# Editing a nanobody against ribonuclease VapC

The target is the bacterial ribonuclease VapC.

Target sequence: MVALPDLVLDTHACIFALVAPHRLGRRARAAMRRVEQGRETAWIPAVVLAEVALLRELRRIDIGHADVRDALEEIPSLRFLPLDLPQLDEFVAAGAIREAFDRLIIAAARSVGAKLVTRDARIQESGLVQTVWD

Starting nanobody, numbered sequentially along its chain: QVQLQESGGGLVQAGGSLRLSCAASGRTDDIKLMGWFRQAPGKEREFVAAVRWGSGRTYNADSVKGRFTISRDNAKNTVSLQMNSLKPEDTAVYYCAASESLLLKESLFGYWGQGTQVTVSS

Structure prediction before any mutation:
Amino acid sequence: MVALPDLVLDTHACIFALVAPHRLGRRARAAMRRVEQGRETAWIPAVVLAEVALLRELRRIDIGHADVRDALEEIPSLRFLPLDLPQLDEFVAAGAIREAFDRLIIAAARSVGAKLVTRDARIQESGLVQTVWD
Amino acid sequence: QVQLQESGGGLVQAGGSLRLSCAASGRTDDIKLMGWFRQAPGKEREFVAAVRWGSGRTYNADSVKGRFTISRDNAKNTVSLQMNSLKPEDTAVYYCAASESLLLKESLFGYWGQGTQVTVSS
């Protein structure tokens, strides 16, 4: 009967969940265990895939776009969230966040009523979205 | 942190069967994948099969599809590899491996067993 909100992963949470889960905060790690068990859904916004691709091009990380696509195909509870107009409406409303990628990620979480998995203190303190980390 | 112990290797004739087992111990709560890799003399280590711990989904290399079956026992933190219709080309040292990563890439497997020899004679 109780409907729990889905999760949205920011870029660092996505990377950590895929390749370095020990770097996730305690509650983020517990949430990802439930996702891998199929008990919760985690969304990966389009902007997160774009940022992974950019970080790979800059040689800041060792995984890339293909790895995220593979995970999306292999783990049913890990789902792609396309950019749409409801997200852009939320983007307009989230003007307190100046960095565009962060703002789009917050907007994605707000558009679907999800908690955002993030370690970013500015986002956690913003009050714009409920967050999960420690 | 995580210790892996293989068992079940040995000598078998072509067309025969063999079952490998691997038990994980230590801090196993964060293991996401367990599986098997193999290395034949003079060749690079290659993926054989894996099971995703949370869902039970399995993966096989094309070279062993239809012949090898990986299975898990969640209560005992073990995986088994049933190897049927063995060929001389399957001769290799078989390594159990485990990963805390969700991605199925060899470089992300952080825990490895000692290896067990499988020899398939003509």

Every structure and outcome here is a computed prediction, untested in the lab.

## Round 1: Ser55Asn and Leu103Phe

What do Ser55Asn and Leu103Phe do to the nanobody? Ser55 grazes VapC's Glu36, while Leu103 lies against target Leu18, Val19 and Asp67 and shares a backbone hydrogen bond with Leu18.

The variant ranks far lower than the start and has no reliable pose. The phenyl ring may be too bulky for leucine's place.

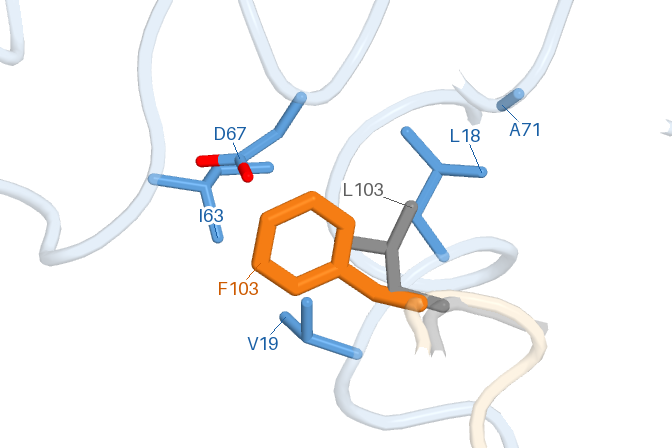
Leu103Phe overlaid on the earlier pose, with the old side chain gray, the new one orange, and target residues including Leu18, Val19 and Asp67 blue. In every panel, a dashed line is a polar contact in that particular model; the text follows the consensus of the predictions, so the two can differ.

## Round 2: Asp30Gln and Ser101Asp

What if Asp30Gln and Ser101Asp move a negative charge between loops? Asp30 forms a salt bridge with target Arg33, and Ser101 touches target Val19.

This pair ranks far lower, and its placement is uncertain. Glutamine cannot keep the bridge, and aspartate probably sits poorly beside nonpolar valine.

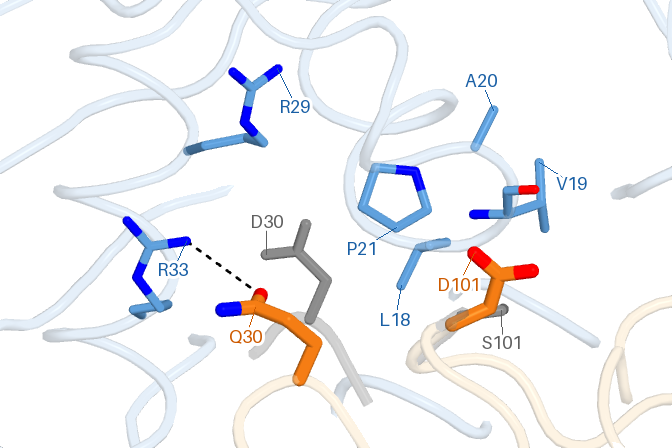
Ser101Asp and Asp30Gln with target Val19, Pro21, Arg29 and Arg33.

## Round 3: Ser55Lys and Leu102Val

How do Ser55Lys and Leu102Val fare? Ser55 is peripheral, whereas Leu102 nestles among target Ala17, Leu18, Glu36 and Ile75, with a backbone hydrogen bond to Leu18.

They rank lower. Lys55 finds no lasting partner, and Val102 reaches only Ile75. Valine seems too short, and new polar contacts elsewhere apparently fail to compensate.

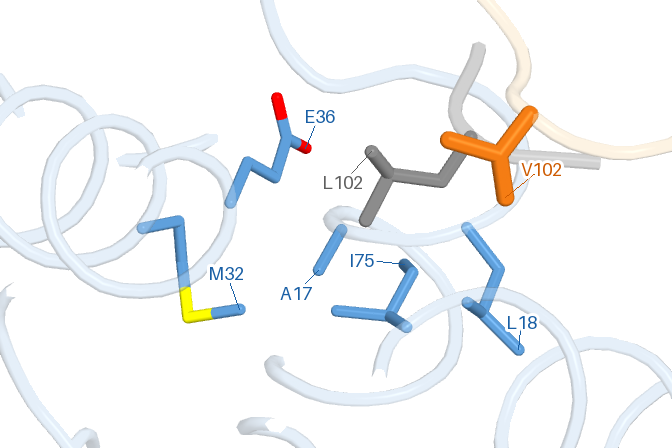
Leu102Val with target Ala17, Leu18, Glu36 and Ile75.

## Round 4: Gly54Pro and Leu102Thr

What about Gly54Pro with Leu102Thr? Gly54 skims target Glu36 and Gln37, and Leu102 occupies its largely nonpolar niche.

The design ranks lower, without a dependable pose. Threonine is likely too small and polar, though proline could also distort its own loop.

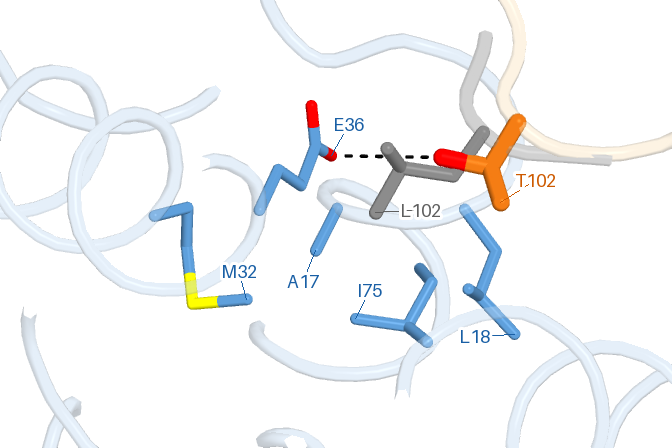
Leu102Thr beside target Leu18, Met32 and Ile75.

## Round 5: Arg52Asn and Ser55Asn

Where do Arg52Asn and Ser55Asn lead? Arg52 forms a salt bridge with target Glu74 and leans on Ile75; Ser55 only brushes target Glu36.

The result ranks lower, and its contacts cannot be trusted. Asparagine lacks arginine's charge and reach, a plausible cost.

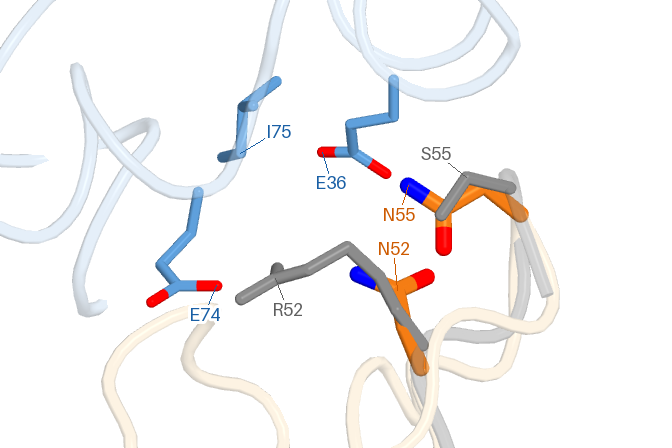
Arg52Asn and Ser55Asn with target Glu36, Glu74 and Ile75.

## Round 6: Leu102Lys and Gly110Ala

What follows from Leu102Lys and Gly110Ala? Leu102's target neighbours include Leu18 and Ile75, while Gly110 has no consistent contact with VapC.

Far lower is where this variant ranks, with no clear pose. Placing a charge among those nonpolar side chains is the likelier problem.

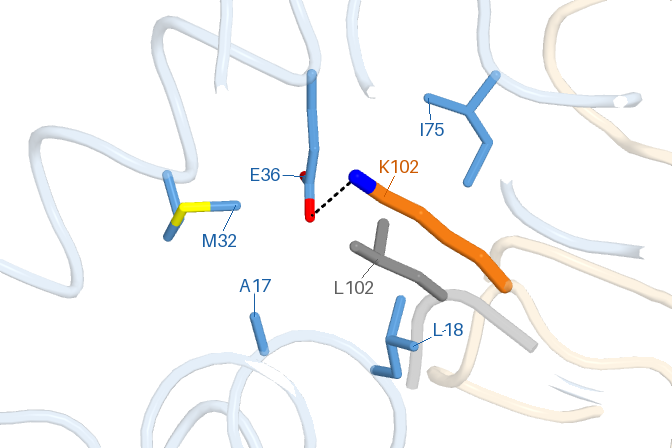
Leu102Lys with target Ala17, Leu18, Glu36 and Ile75.

## Round 7: Arg57Met and Leu103Arg

How does the design take Arg57Met and Leu103Arg? Arg57 rests on target Glu74 and hydrogen bonds to the backbone of Glu73 and Glu74. Leu103 covers target Leu18, Val19 and Asp67.

It ranks far lower and cannot be placed reliably. Methionine's side chain cannot donate those bonds, and arginine may be too large at 103, even with an acid nearby.

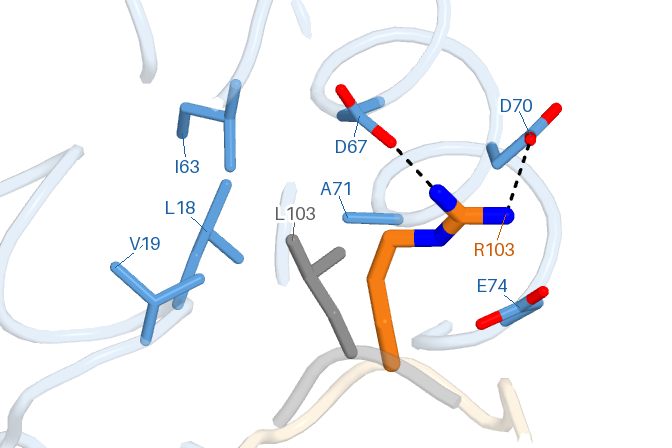
Leu103Arg with target Leu18, Val19, Asp67 and Glu74.

## Round 8: Lys32Phe and Leu103Pro

What comes of Lys32Phe and Leu103Pro? Lys32 makes a salt bridge with target Glu36, and Leu103 meets target Leu18 through both backbone and side chain.

The ranking is about level, so the start remains the running best. Phe32 lies against target Met32, Arg33 and Glu36, while Pro103 touches only Leu18. Binder positions 102 and 103 both lose their backbone bonds to Leu18, perhaps offset by the ring's packing and a new backbone hydrogen bond from Leu104 to target Glu74.

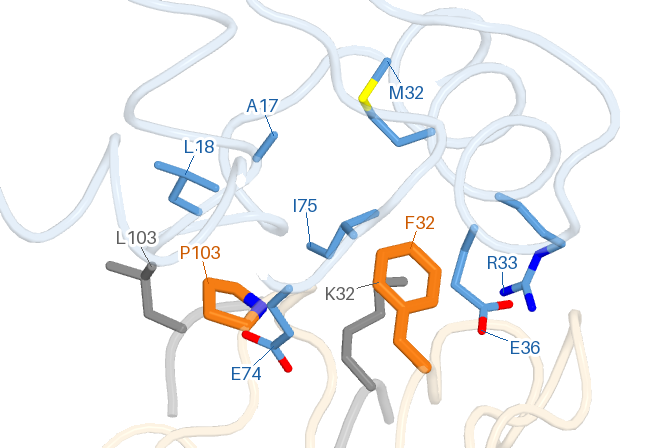
Leu103Pro and Lys32Phe with target Leu18, Met32, Arg33 and Glu36.

## Round 9: Gly54Tyr and Ser101Ala

Do Gly54Tyr and Ser101Ala shift the ranking? Gly54 scarcely reaches target Glu36 and Gln37, and Ser101 sits against target Val19.

The pair ranks higher and becomes the running best. Tyr54 settles against Glu36 and Gln37, Ala101 touches target Val19 and Pro21, and binder Leu102 adds a backbone hydrogen bond with target Ala17. The ring may fill vacant space, and alanine may suit its nonpolar neighbours, but their effects cannot be separated.

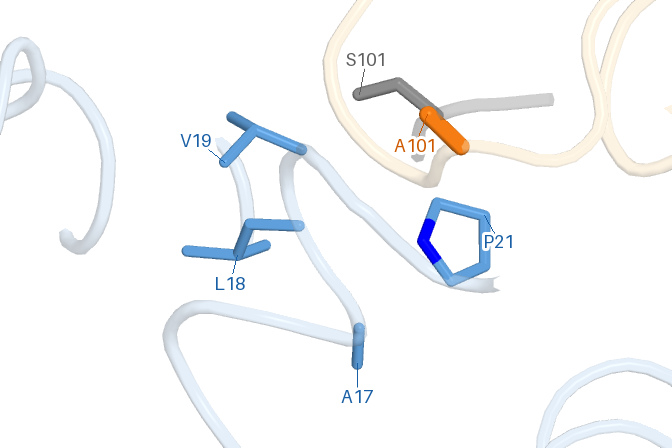
Ser101Ala with target Ala17, Leu18, Val19 and Pro21.

## Round 10: Arg52His and Leu103Arg

What happens when Arg52His and Leu103Arg are added? Arg52 engages target Glu74 and Ile75, and Leu103 meets target Leu18, Val19 and Asp67.

The design ranks far lower than the running best, its pose unresolved. Mostly neutral histidine probably gives up the salt bridge, and Arg103 may again crowd its site.

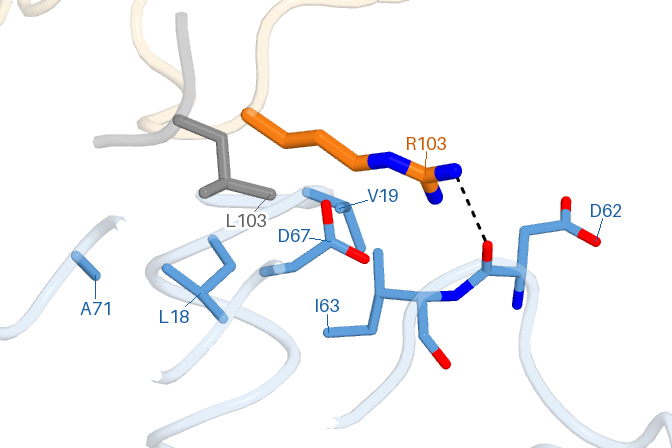
Leu103Arg with target Leu18, Val19, Asp62 and Asp67.

## Round 11: Leu104Phe and Lys105Arg

How do Leu104Phe and Lys105Arg compare? Leu104 has no regular partner on VapC, and Lys105 forms a salt bridge with target Asp67.

Together they rank higher and are carried forward. Phe104 brushes target Glu74, Arg105 keeps the bridge, and binder Arg52 gains one to target Glu36. Arginine's broad charged tip may pair better with aspartate, though these modest changes leave the cause unclear.

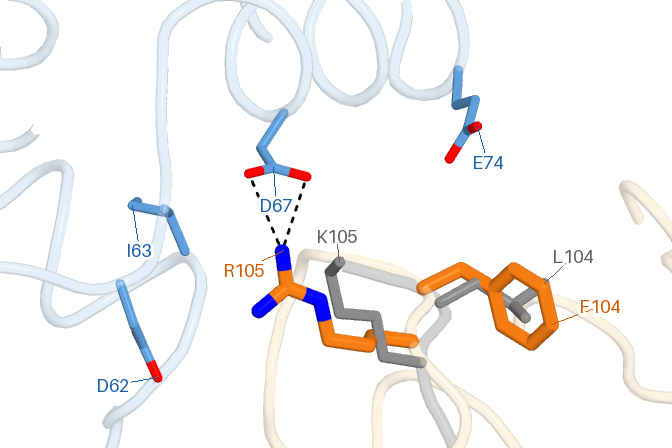
Lys105Arg and Leu104Phe with target Asp62, Ile63, Asp67 and Glu74.

## Round 12: Asp29Glu and Lys32Ala

What is the effect of Asp29Glu and Lys32Ala? Asp29 touches target Arg33, and Lys32 now rests on target Glu36 without a salt bridge.

This variant ranks higher and takes over as the running best. Glu29 stays against Arg33, Ala32 hardly reaches Glu36, and binder Arg52 loses its Glu36 bridge. Target Arg29, however, gains contact with binder Asp30 and a salt bridge with binder Glu100. Removing lysine's charge may help these acids approach the target's arginines, though neither edit is tested alone.

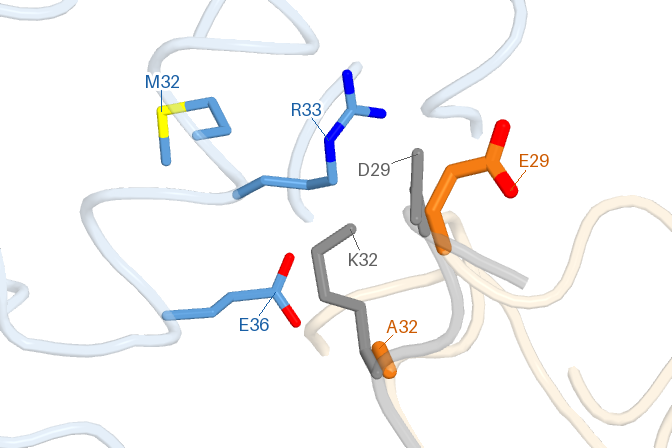
Asp29Glu and Lys32Ala with target Met32, Arg33 and Glu36.

## Round 13: Asp30Glu and Arg105Tyr

Where do Asp30Glu and Arg105Tyr land? Asp30 has salt bridges to target Arg29 and Arg33, and Arg105 has one to target Asp67.

They rank lower. Glu30 keeps both bridges but loses the close packing with Arg29, while Tyr105 touches and hydrogen bonds to Asp67. Trading a charge pair for a neutral bond may be the cost.

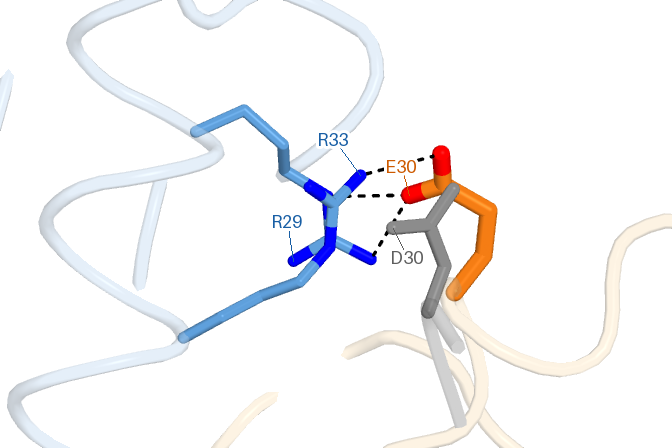
Asp30Glu with target Arg29 and Arg33.

## Round 14: Glu29Ser and Arg52Tyr

What changes with Glu29Ser and Arg52Tyr? Glu29 lies along target Arg33, and Arg52 pairs with target Glu74 while touching Ile75.

The edited design ranks lower. Tyr52 contacts the same two residues without a salt bridge, Ser29 nearly loses Arg33, and binder Asp30 parts from target Arg29. These losses seem to outweigh new links from binder Arg57 and Tyr54 to target Glu74 and Gln37, respectively.

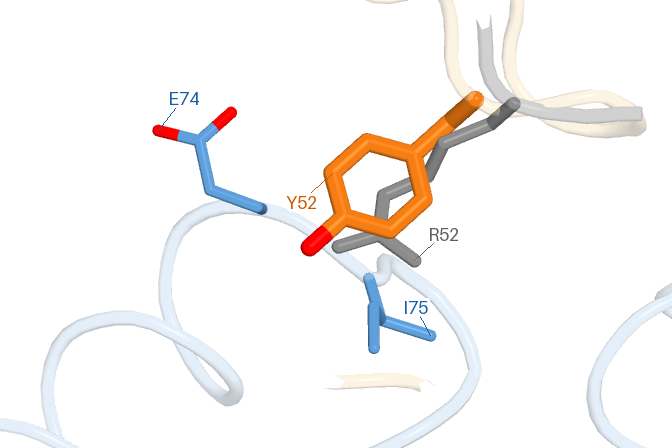
Arg52Tyr with target Glu74 and Ile75.

## Round 15: Tyr59Met and Leu102Asn

How do Tyr59Met and Leu102Asn turn out? Tyr59 touches and hydrogen bonds to target Glu74. Leu102 sits among target Ala17, Leu18, Glu36 and Ile75, sharing backbone bonds with Ala17 and Leu18.

The pair ranks far lower. Met59 loses steady contact, and Asn102 keeps the backbone bonds but no longer nestles against Ala17 or Ile75. Hydrogen bonds apparently cannot replace nonpolar packing here, although losing tyrosine may also matter.

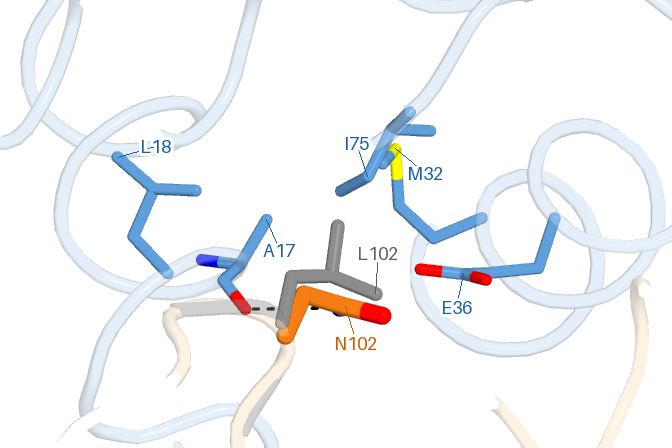
Leu102Asn with target Ala17, Leu18, Glu36 and Ile75.

## The resulting design

The overall best comes from round 12 and carries Asp29Glu, Lys32Ala, Gly54Tyr, Ser101Ala, Leu104Phe and Lys105Arg. It ranks far higher than the start, and its interface is predicted with confidence.

Final sequence: QVQLQESGGGLVQAGGSLRLSCAASGRTEDIALMGWFRQAPGKEREFVAAVRWYSGRTYNADSVKGRFTISRDNAKNTVSLQMNSLKPEDTAVYYCAASEALLFRESLFGYWGQGTQVTVSS

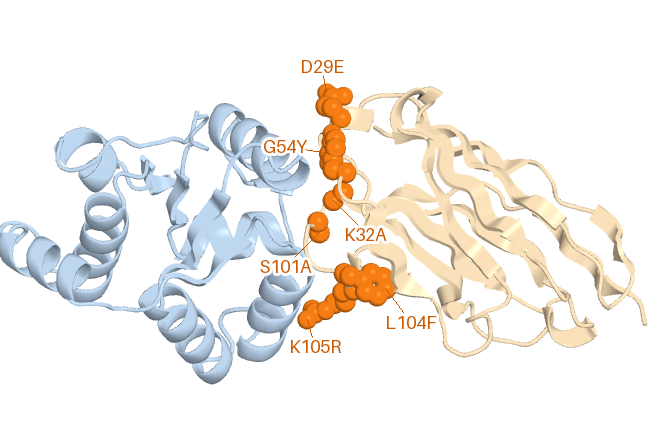
The final complex, with VapC pale blue, the nanobody pale orange, and side chains that differ from the start as orange spheres.

## What VapC wants from a binder

Because every edit comes paired, preferences at single positions are inferences. The predictions favor a nonpolar stretch in the binder's third binding loop, CDR3: Ala101, Leu102, Leu103 and Leu108 over target Ala17, Leu18, Val19 and Ile75, secured by backbone hydrogen bonds.

Around it they favor complementary charges. Binder Asp30 and Glu100 face target Arg29, with Asp30 and Glu29 also meeting Arg33, while binder Arg52 and Arg105 pair with target Glu74 and Asp67. Binder Tyr54 covers target Glu36 and Gln37, and binder Arg57 and Tyr59 support the Glu74 contact. The binder needs no lysine at 32.

The predictions disfavor short or polar residues at binder position 102, phenylalanine or arginine at 103, an acid at 101, and loss of the positive charge at 52 or 105.